# Mutating a nanobody against a Pedobacter helix-turn-helix protein

The target is a helix-turn-helix domain protein from Pedobacter, and the sequence used here may be one domain of it.

Target sequence: MNDSTGKKIKMLRRQKKWAQKDMAGMLDISVPAYSKIECEITDINITRLIQVADVLGVEPCTLLPGHNGDDLLKEENKKLKEKLQYVEKEMMNLQAKLIGMYEAR

The binder is a nanobody (VHH), starting from this sequence: QVKLEESGGGLVQAGRSLRLSCAASEHTFSNYNMGWFRQAPGKERESVAVILWRRGRTSYADSVKGRFTISRDNAKKTLYLQMNSLKPEDTAVYYCAAWNYGYGLSESWGQGTQVTVSS

This is the structural model for those sequences.
Amino acid sequence: MNDSTGKKIKMLRRQKKWAQKDMAGMLDISVPAYSKIECEITDINITRLIQVADVLGVEPCTLLPGHNGDDLLKEENKKLKEKLQYVEKEMMNLQAKLIGMYEAR
Amino acid sequence: QVKLEESGGGLVQAGRSLRLSCAASEHTFSNYNMGWFRQAPGKERESVAVILWRRGRTSYADSVKGRFTISRDNAKKTLYLQMNSLKPEDTAVYYCAAWNYGYGLSESWGQGTQVTVSS
């Protein structure tokens, strides 16, 4: 299930704790015009999409339906952190085993 | 995280000018969108001026267009707001903000600086 462009825009705005009037002001449009973008009452054109992405500080493609670039990066970061922790644990285990071998003889 | 420190606020007579500065930590200053927001007593915080990292585009609230100018000095890691022809309605606490492009929800705010415009 993919979030729509309007929903993604709303989520990012709310995460920044910005009001719709802040977005409208930064885009140089009326608040009702901005609200229609979030509610998907009007199709957003490419020019407007780029402007919205610039204001929010994201790549325009992340706002398109079906794009999960941020989710993929978050999942890859999680996998890398887990692998790092595993390798670190294995190193500690091998060091402890080596120390034990020397102490036994 | 970017640390932001505002300066330049104060009491000023209507019609006069004031320049706000926002010093940022050095690390990733050029990778952030930056802007000035303000909050007057009893009102909601509003955007005043924004300068976008990508393409360097600026935008202004209608109430300040033609009077205020936002600029950024990447070498000094400093954001500026030149406020000309000040009006009593510009009285507010002014905040500097920064948010990065494309990564998470990193957003930093300064402590705010009071600007008071007397008639």

Numbering is sequential along each chain and follows no antibody scheme. The site comprises helical target residues K16, K21, D22, G25, M26, L27, I50 and A53 to L56, along with loop residues K17, W18, D28 and G57 to E59.

Every structure and effect described here comes from a prediction model, and none is measured. In each round, a script makes one mutation in the current lead, the best design so far.

## Round 1. Position 99

The first mutation is W to L at position 99, in CDR3. The starting design has no reliable placement on the target, so the contacts of W99 are unknown. Predicted binding is weaker. The variant cannot be placed either, leaving the cost of the smaller side chain unexplained, and the starting design remains the current lead.

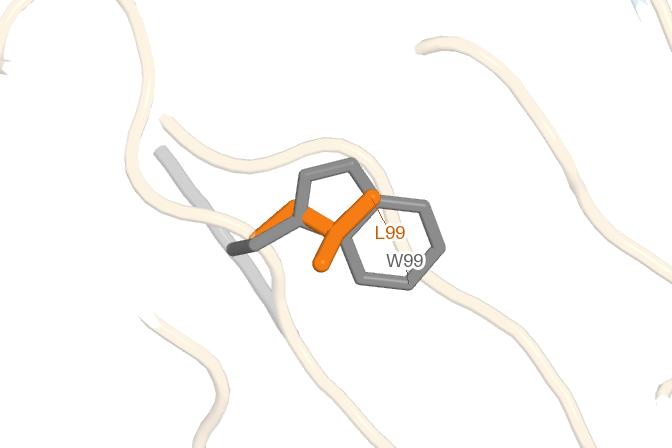
W to L at position 99, superposed, with no target residue near enough to draw; close-ups show the old side chain in gray, the new in orange and target residues in blue. These views use one predicted model apiece and draw its polar contacts as dashes; the text follows the consensus of the predictions, so the two can differ.

## Round 2. Position 101

Y to L at position 101 removes another CDR3 aromatic whose partners are unknown. The predicted effect is negative. With the docking still uncertain, no contact accounts for this, and Y101 is kept.

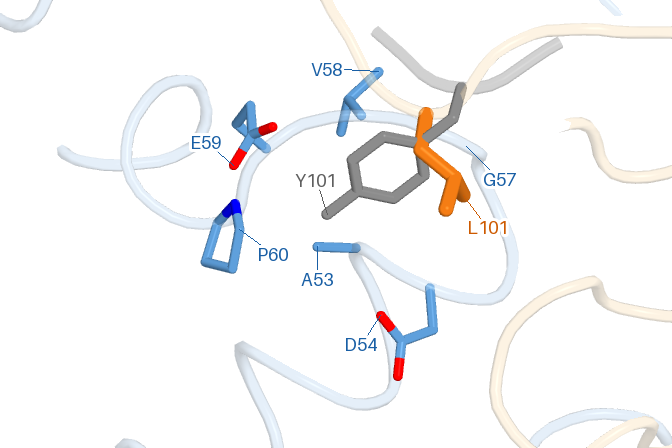
Y to L at position 101, with target residues including G57, V58 and E59.

## Round 3. Position 99

W to I at position 99 exchanges the same tryptophan, still without assigned contacts, for a branched aliphatic residue. This is predicted to diminish binding and is discarded. Neither design has a dependable pose, but the results with leucine and isoleucine suggest that hydrophobicity alone is insufficient here.

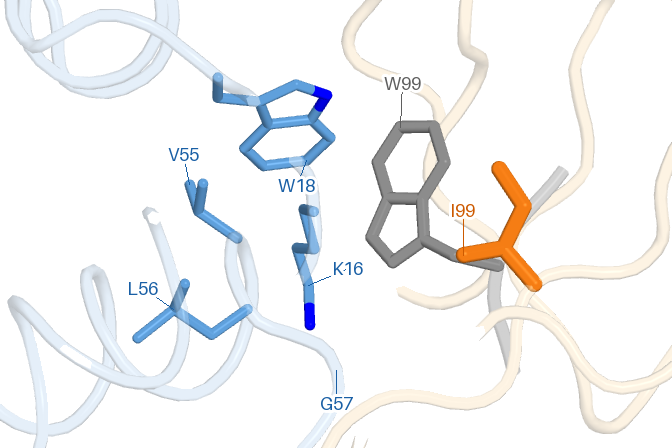
W to I at position 99, with target K16, W18 and V55 to G57.

## Round 4. Position 50

In CDR2, V to I at position 50 adds one carbon to a valine with no established partners. By the model, the variant is less likely to bind. Its placement is also unresolved, so no structural cause can be given, and valine stays.

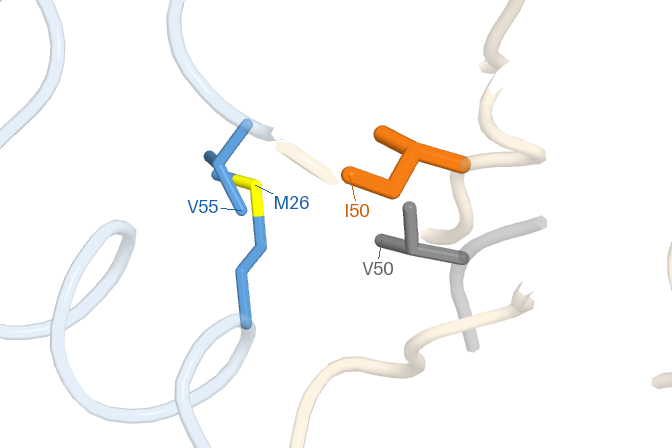
V to I at position 50, with target M26 and V55.

## Round 5. Position 50

V to A at position 50 trims that valine, its contacts still undefined, to a methyl group. The modelled interaction gets stronger, and the variant becomes the current lead.

The nanobody now has a credible pose, with A50 resting against target M26. A small side chain probably leaves room for the methionine and lets the surrounding surfaces meet.

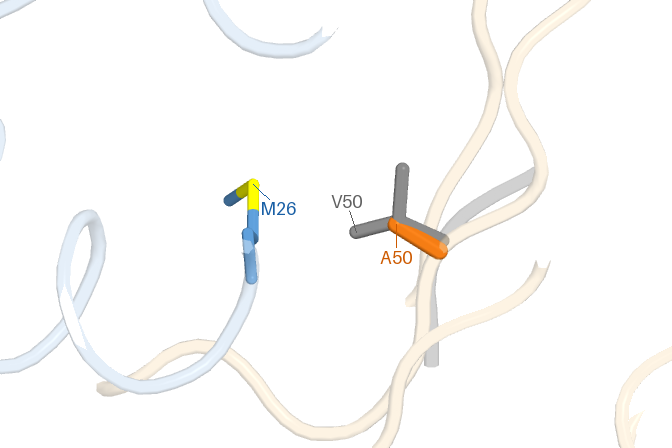
V to A at position 50, with target M26.

## Round 6. Position 107

The next mutation is E to Q at position 107, in CDR3, where the glutamate only grazes target K16 and W18. It is predicted to boost binding and is carried forward.

Q107 lies against target K16 and hydrogen-bonds both to its backbone and to W18. An amide can donate hydrogen bonds, which a charged carboxylate cannot. That ability seems to count for more here than an opposite charge near the lysine.

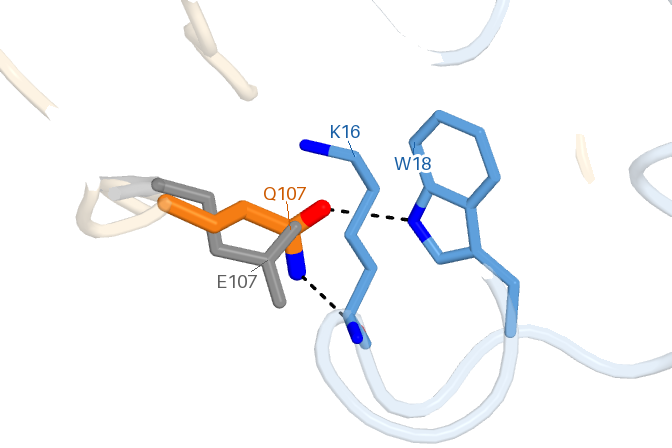
E to Q at position 107, superposed, with target K16 and W18.

## Round 7. Position 100

N to G at position 100 removes a CDR3 side chain from a residue in marginal contact with target G57. The predicted effect is positive, so G100 joins A50 and Q107 in the current lead.

The glycine only brushes target L56 and G57, but binder N33 gains a hydrogen bond to the backbone of target V55. The benefit is probably indirect, with less bulk or more backbone freedom allowing neighbouring residues to settle.

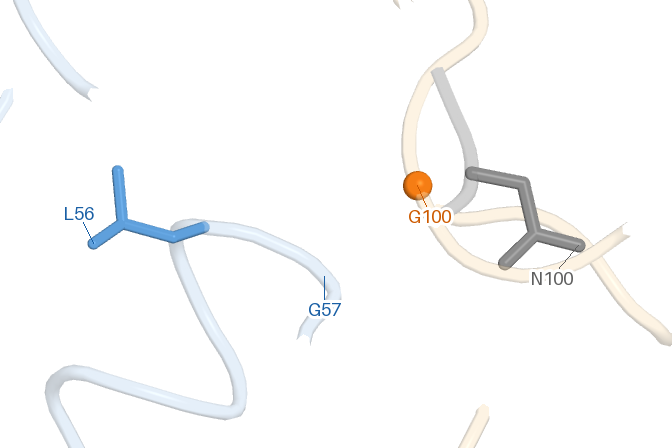
N to G at position 100, with target L56 and G57.

## Round 8. Position 52

L to I at position 52 shifts the branch point of a CDR2 side chain that sits against target D54 and V55. Predicted binding is essentially unchanged, and L52 is retained.

Isoleucine covers the same two residues, suggesting that either shape serves. Binder R55 loses its packing against target I50, at no evident cost.

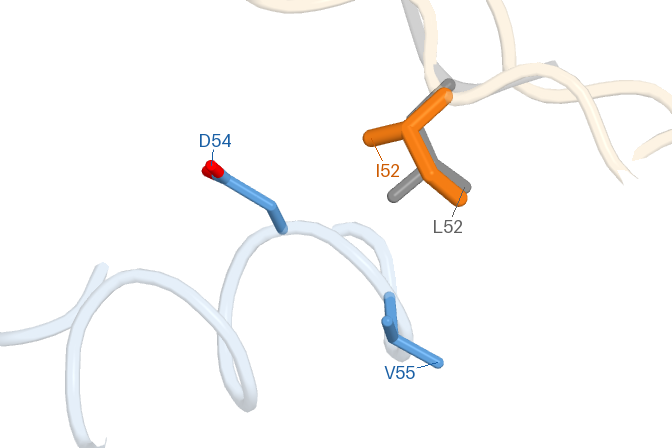
L to I at position 52, with target D54 and V55.

## Round 9. Position 50

A to K at position 50 puts a long, charged side chain where alanine meets target M26. Predicted binding is far weaker, and the mutation is dropped.

The variant has no trustworthy pose. Lysine probably crowds the methionine, and its charge would be costly to bury against a nonpolar side chain.

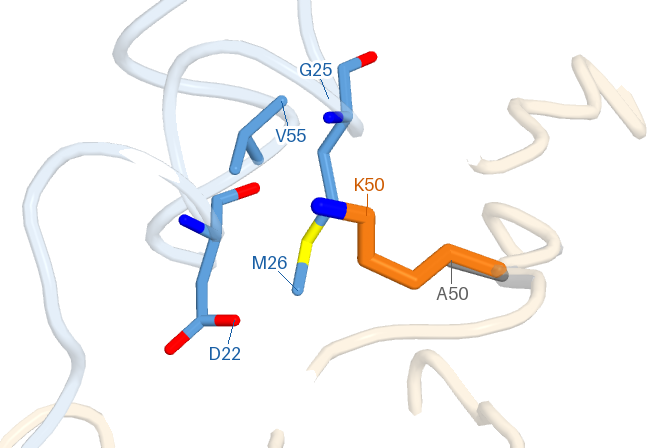
A to K at position 50, superposed, with target D22, G25, M26 and V55.

## Round 10. Position 100

G to L at position 100 adds a hydrophobic side chain where glycine lightly touches target L56 and G57. The modelled interaction gets weaker, so glycine stays.

Leucine only skims target G57, and CDR3 rearranges. Binder G102 takes over from Y101 in the backbone hydrogen bond with target G57, while Y101 bonds to the backbone of target V58 and packs against E59. Binder N33 loses its bond to target V55, and binder R55 its contact with target I50. As with asparagine, a side chain here seems to disturb the neighbours while adding little itself.

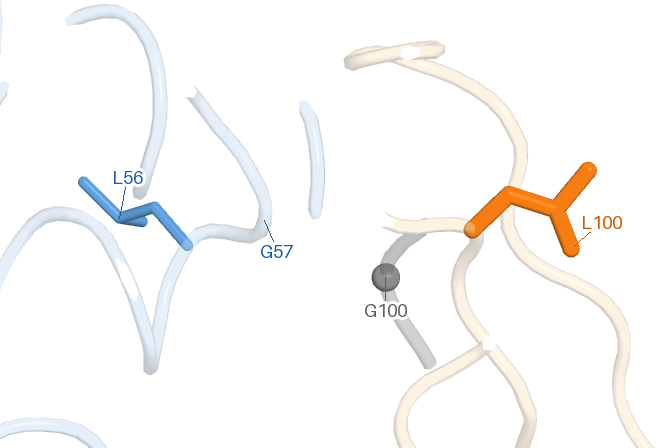
G to L at position 100, with target L56 and G57.

## Round 11. Position 50

With A to Y at position 50, an aromatic ring replaces the methyl group lying against target M26. The variant is much less likely to bind, by the model, and is set aside.

Tyrosine still contacts the methionine, but binder S47, in the framework, loses both its backbone hydrogen bond and its packing with target D22. The ring probably props the surfaces apart, consistent with alanine outperforming all four larger residues tried here.

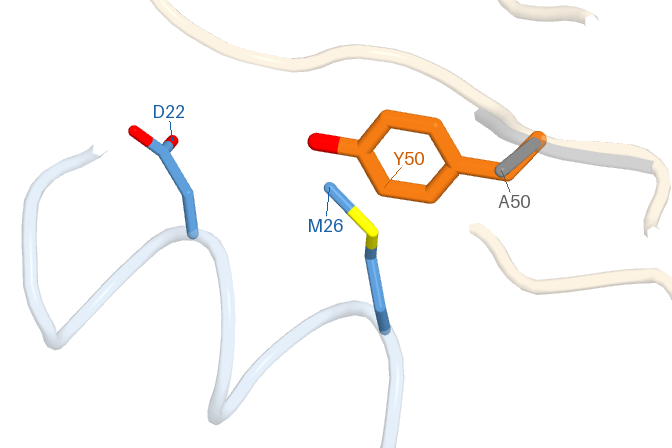
A to Y at position 50, with target D22 and M26.

## Round 12. Position 57

R to K at position 57 alters a CDR2 arginine that hydrogen-bonds to the backbone of target M26. The predicted effect is neutral, and the current lead stands.

Lysine makes only glancing contact with target M26 and L27, and binder R55 again parts from target I50. Neither the hydrogen bond nor that packing appears essential.

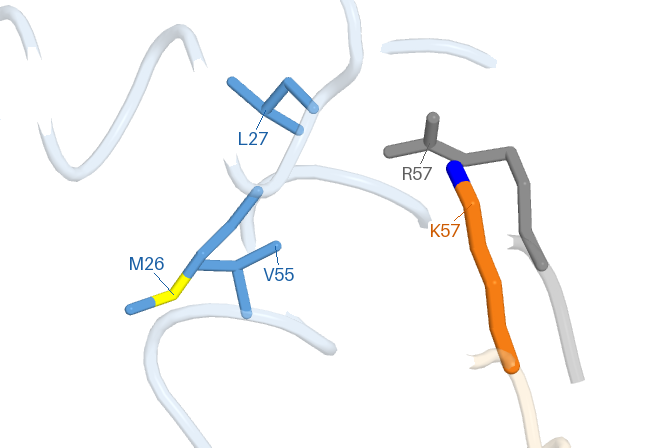
R to K at position 57, with target M26, L27 and V55.

## Round 13. Position 33

In CDR1, N to K at position 33 replaces an asparagine that hydrogen-bonds to the backbone of target D54 and V55. This is predicted to diminish binding sharply, and N33 is kept.

The model can no longer place the nanobody with confidence. Lysine is probably too long, and too costly to strip of water, for a space that suits a short, neutral amide.

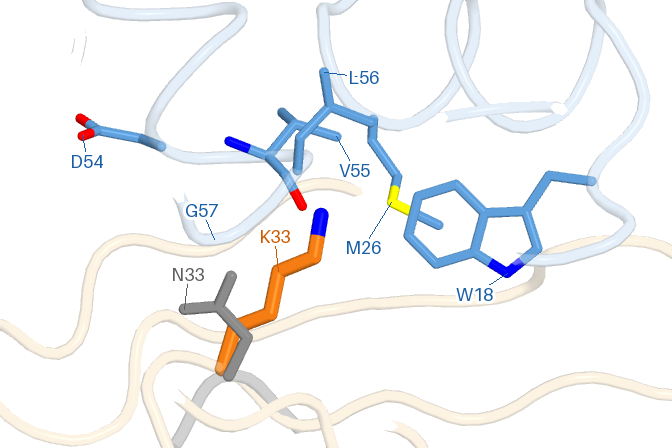
N to K at position 33, superposed, with target residues including D54 and V55.

## Round 14. Position 99

W to F at position 99 shrinks the aromatic side chain. In the current lead, W99 packs against target K16, W18 and M26 and hydrogen-bonds to the backbone of V55. The predicted effect is strongly negative, so tryptophan stays.

No reliable pose remains. Phenylalanine covers less surface and lacks the indole NH, and either deficit could be responsible.

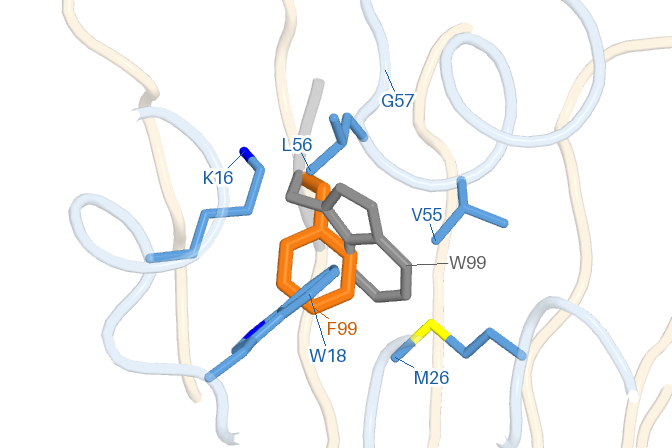
W to F at position 99, superposed, with target residues including K16, W18, M26 and V55.

## Round 15. Position 106

S to D at position 106 introduces a negative charge at a CDR3 residue whose backbone hydrogen-bonds to target K16. Predicted binding holds about level, and the mutation is not adopted.

Aspartate makes only faint contact with the lysine, forming neither that hydrogen bond nor a salt bridge. The position probably contributes little.

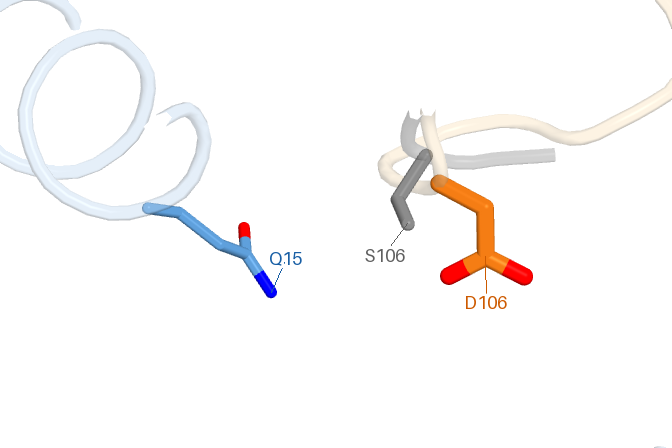
S to D at position 106, with target Q15.

## Round 16. Position 54

R to K at position 54, in CDR2, swaps one basic residue for another where arginine forms a salt bridge with target E59. The modelled interaction is about as strong as before, and R54 remains.

Lysine makes the same salt bridge, which suggests that the charge matters more than the group carrying it.

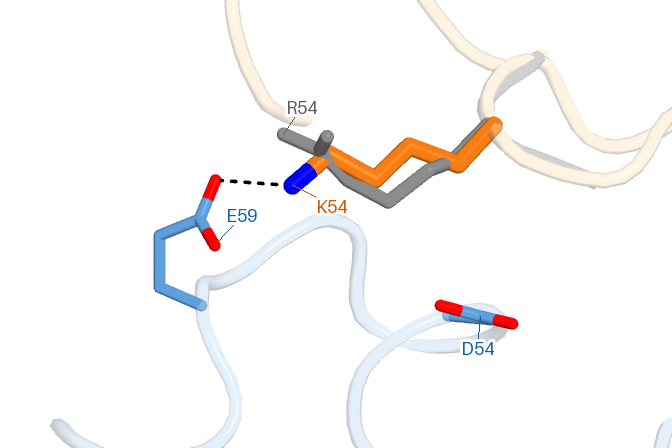
R to K at position 54, superposed, with target D54 and E59.

## Round 17. Position 33

N to D at position 33 turns the amide that bonds to the backbone of target D54 and V55 into a carboxylate of similar size. By the model, binding becomes far less likely, and the variant is rejected.

Its placement is uncertain. Aspartate cannot donate hydrogen bonds to backbone carbonyls and may also repel target D54. Since both charges fare poorly, a neutral donor appears to be preferred.

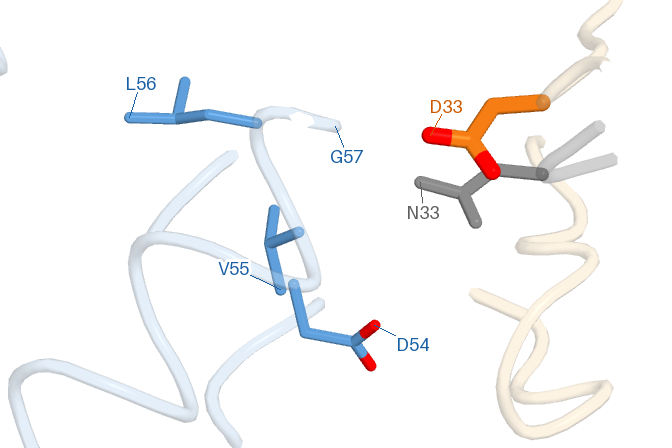
N to D at position 33, with target D54 to G57.

## Round 18. Position 99

V takes the place of tryptophan in the mutation W to V at position 99, where the indole spans target K16, W18 and M26 and bonds to the V55 backbone. The modelled interaction gets much weaker, leaving the current lead unchanged.

The variant lacks a convincing pose. Like leucine, isoleucine and phenylalanine, valine offers less surface and no side-chain donor, which plausibly explains all four results.

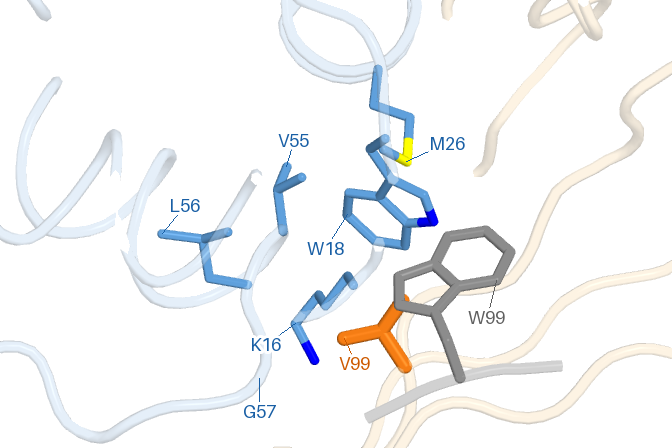
W to V at position 99, with target residues including K16, W18, M26 and V55.

## Round 19. Position 54

R to Y at position 54 substitutes a neutral aromatic for the arginine paired with target E59. Predicted binding is weaker, so arginine is kept.

Tyrosine forms no salt bridge and scarcely reaches target D54. Binder N33 loses its bond to target V55, and binder R55 no longer packs against target I50 or D54. Given that lysine is tolerated, the missing charge is a likely cause, although the ring's shape may contribute.

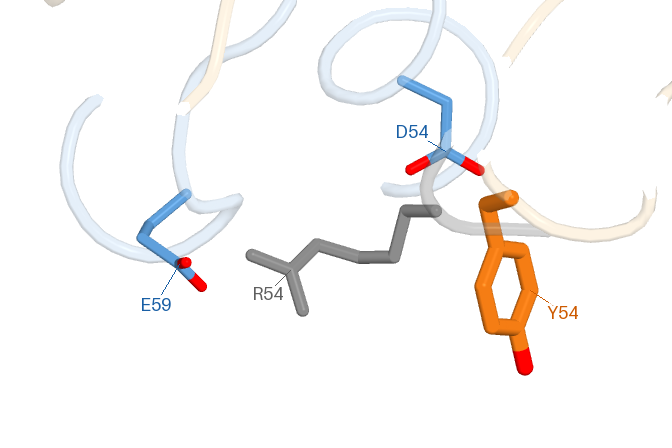
R to Y at position 54, with target D54 and E59.

## The final design and what the target favors

The best design is the one reached in round 7, combining V to A at position 50, N to G at position 100 and E to Q at position 107. Its interface is confidently modelled, and its predicted binding is far stronger than that of the starting design.

Final sequence: QVKLEESGGGLVQAGRSLRLSCAASEHTFSNYNMGWFRQAPGKERESVAAILWRRGRTSYADSVKGRFTISRDNAKKTLYLQMNSLKPEDTAVYYCAAWGYGYGLSQSWGQGTQVTVSS

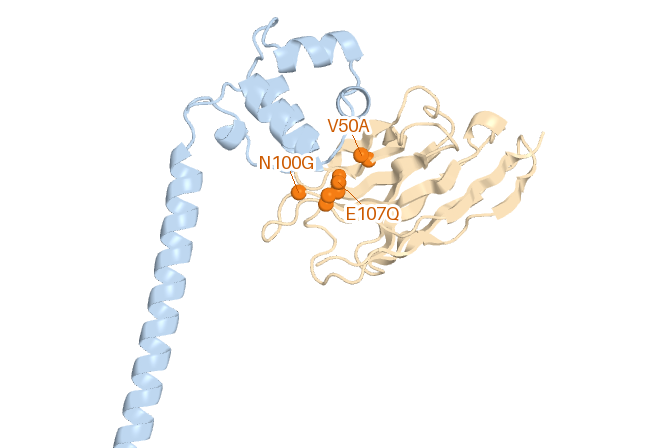
The whole final complex, with the target in pale blue, the binder in pale orange and side chains that differ from the start as orange spheres.

The predictions favor an interface centred on target K16, W18 and M26 and the backbone from D54 to G57. Three binder residues supply well-placed hydrogen bonds: W99, which also provides broad packing, N33 against the backbone of target D54 and V55, and Q107 beside target K16 and W18. Small residues are preferred at binder positions 50 and 100, with alanine against target M26 and glycine beside L56 and G57. Binder position 54 favors a positive charge facing target E59, from either arginine or lysine.

Binder Y101, which lies along target G57 and V58, is preferred to leucine, though that comparison comes from the starting design alone. The framework adds contacts that no round mutates, including binder F37 against target W18 and M26, and salt bridges from binder E46 and K65 to target K21 and D28, respectively. Binder positions 52, 57 and 106 each tolerate the one substitution tried.

By these predictions, the changes to avoid are bulk at binder positions 50 and 100, either charge at 33, a smaller hydrophobic residue in place of W99, and loss of the positive charge at 54.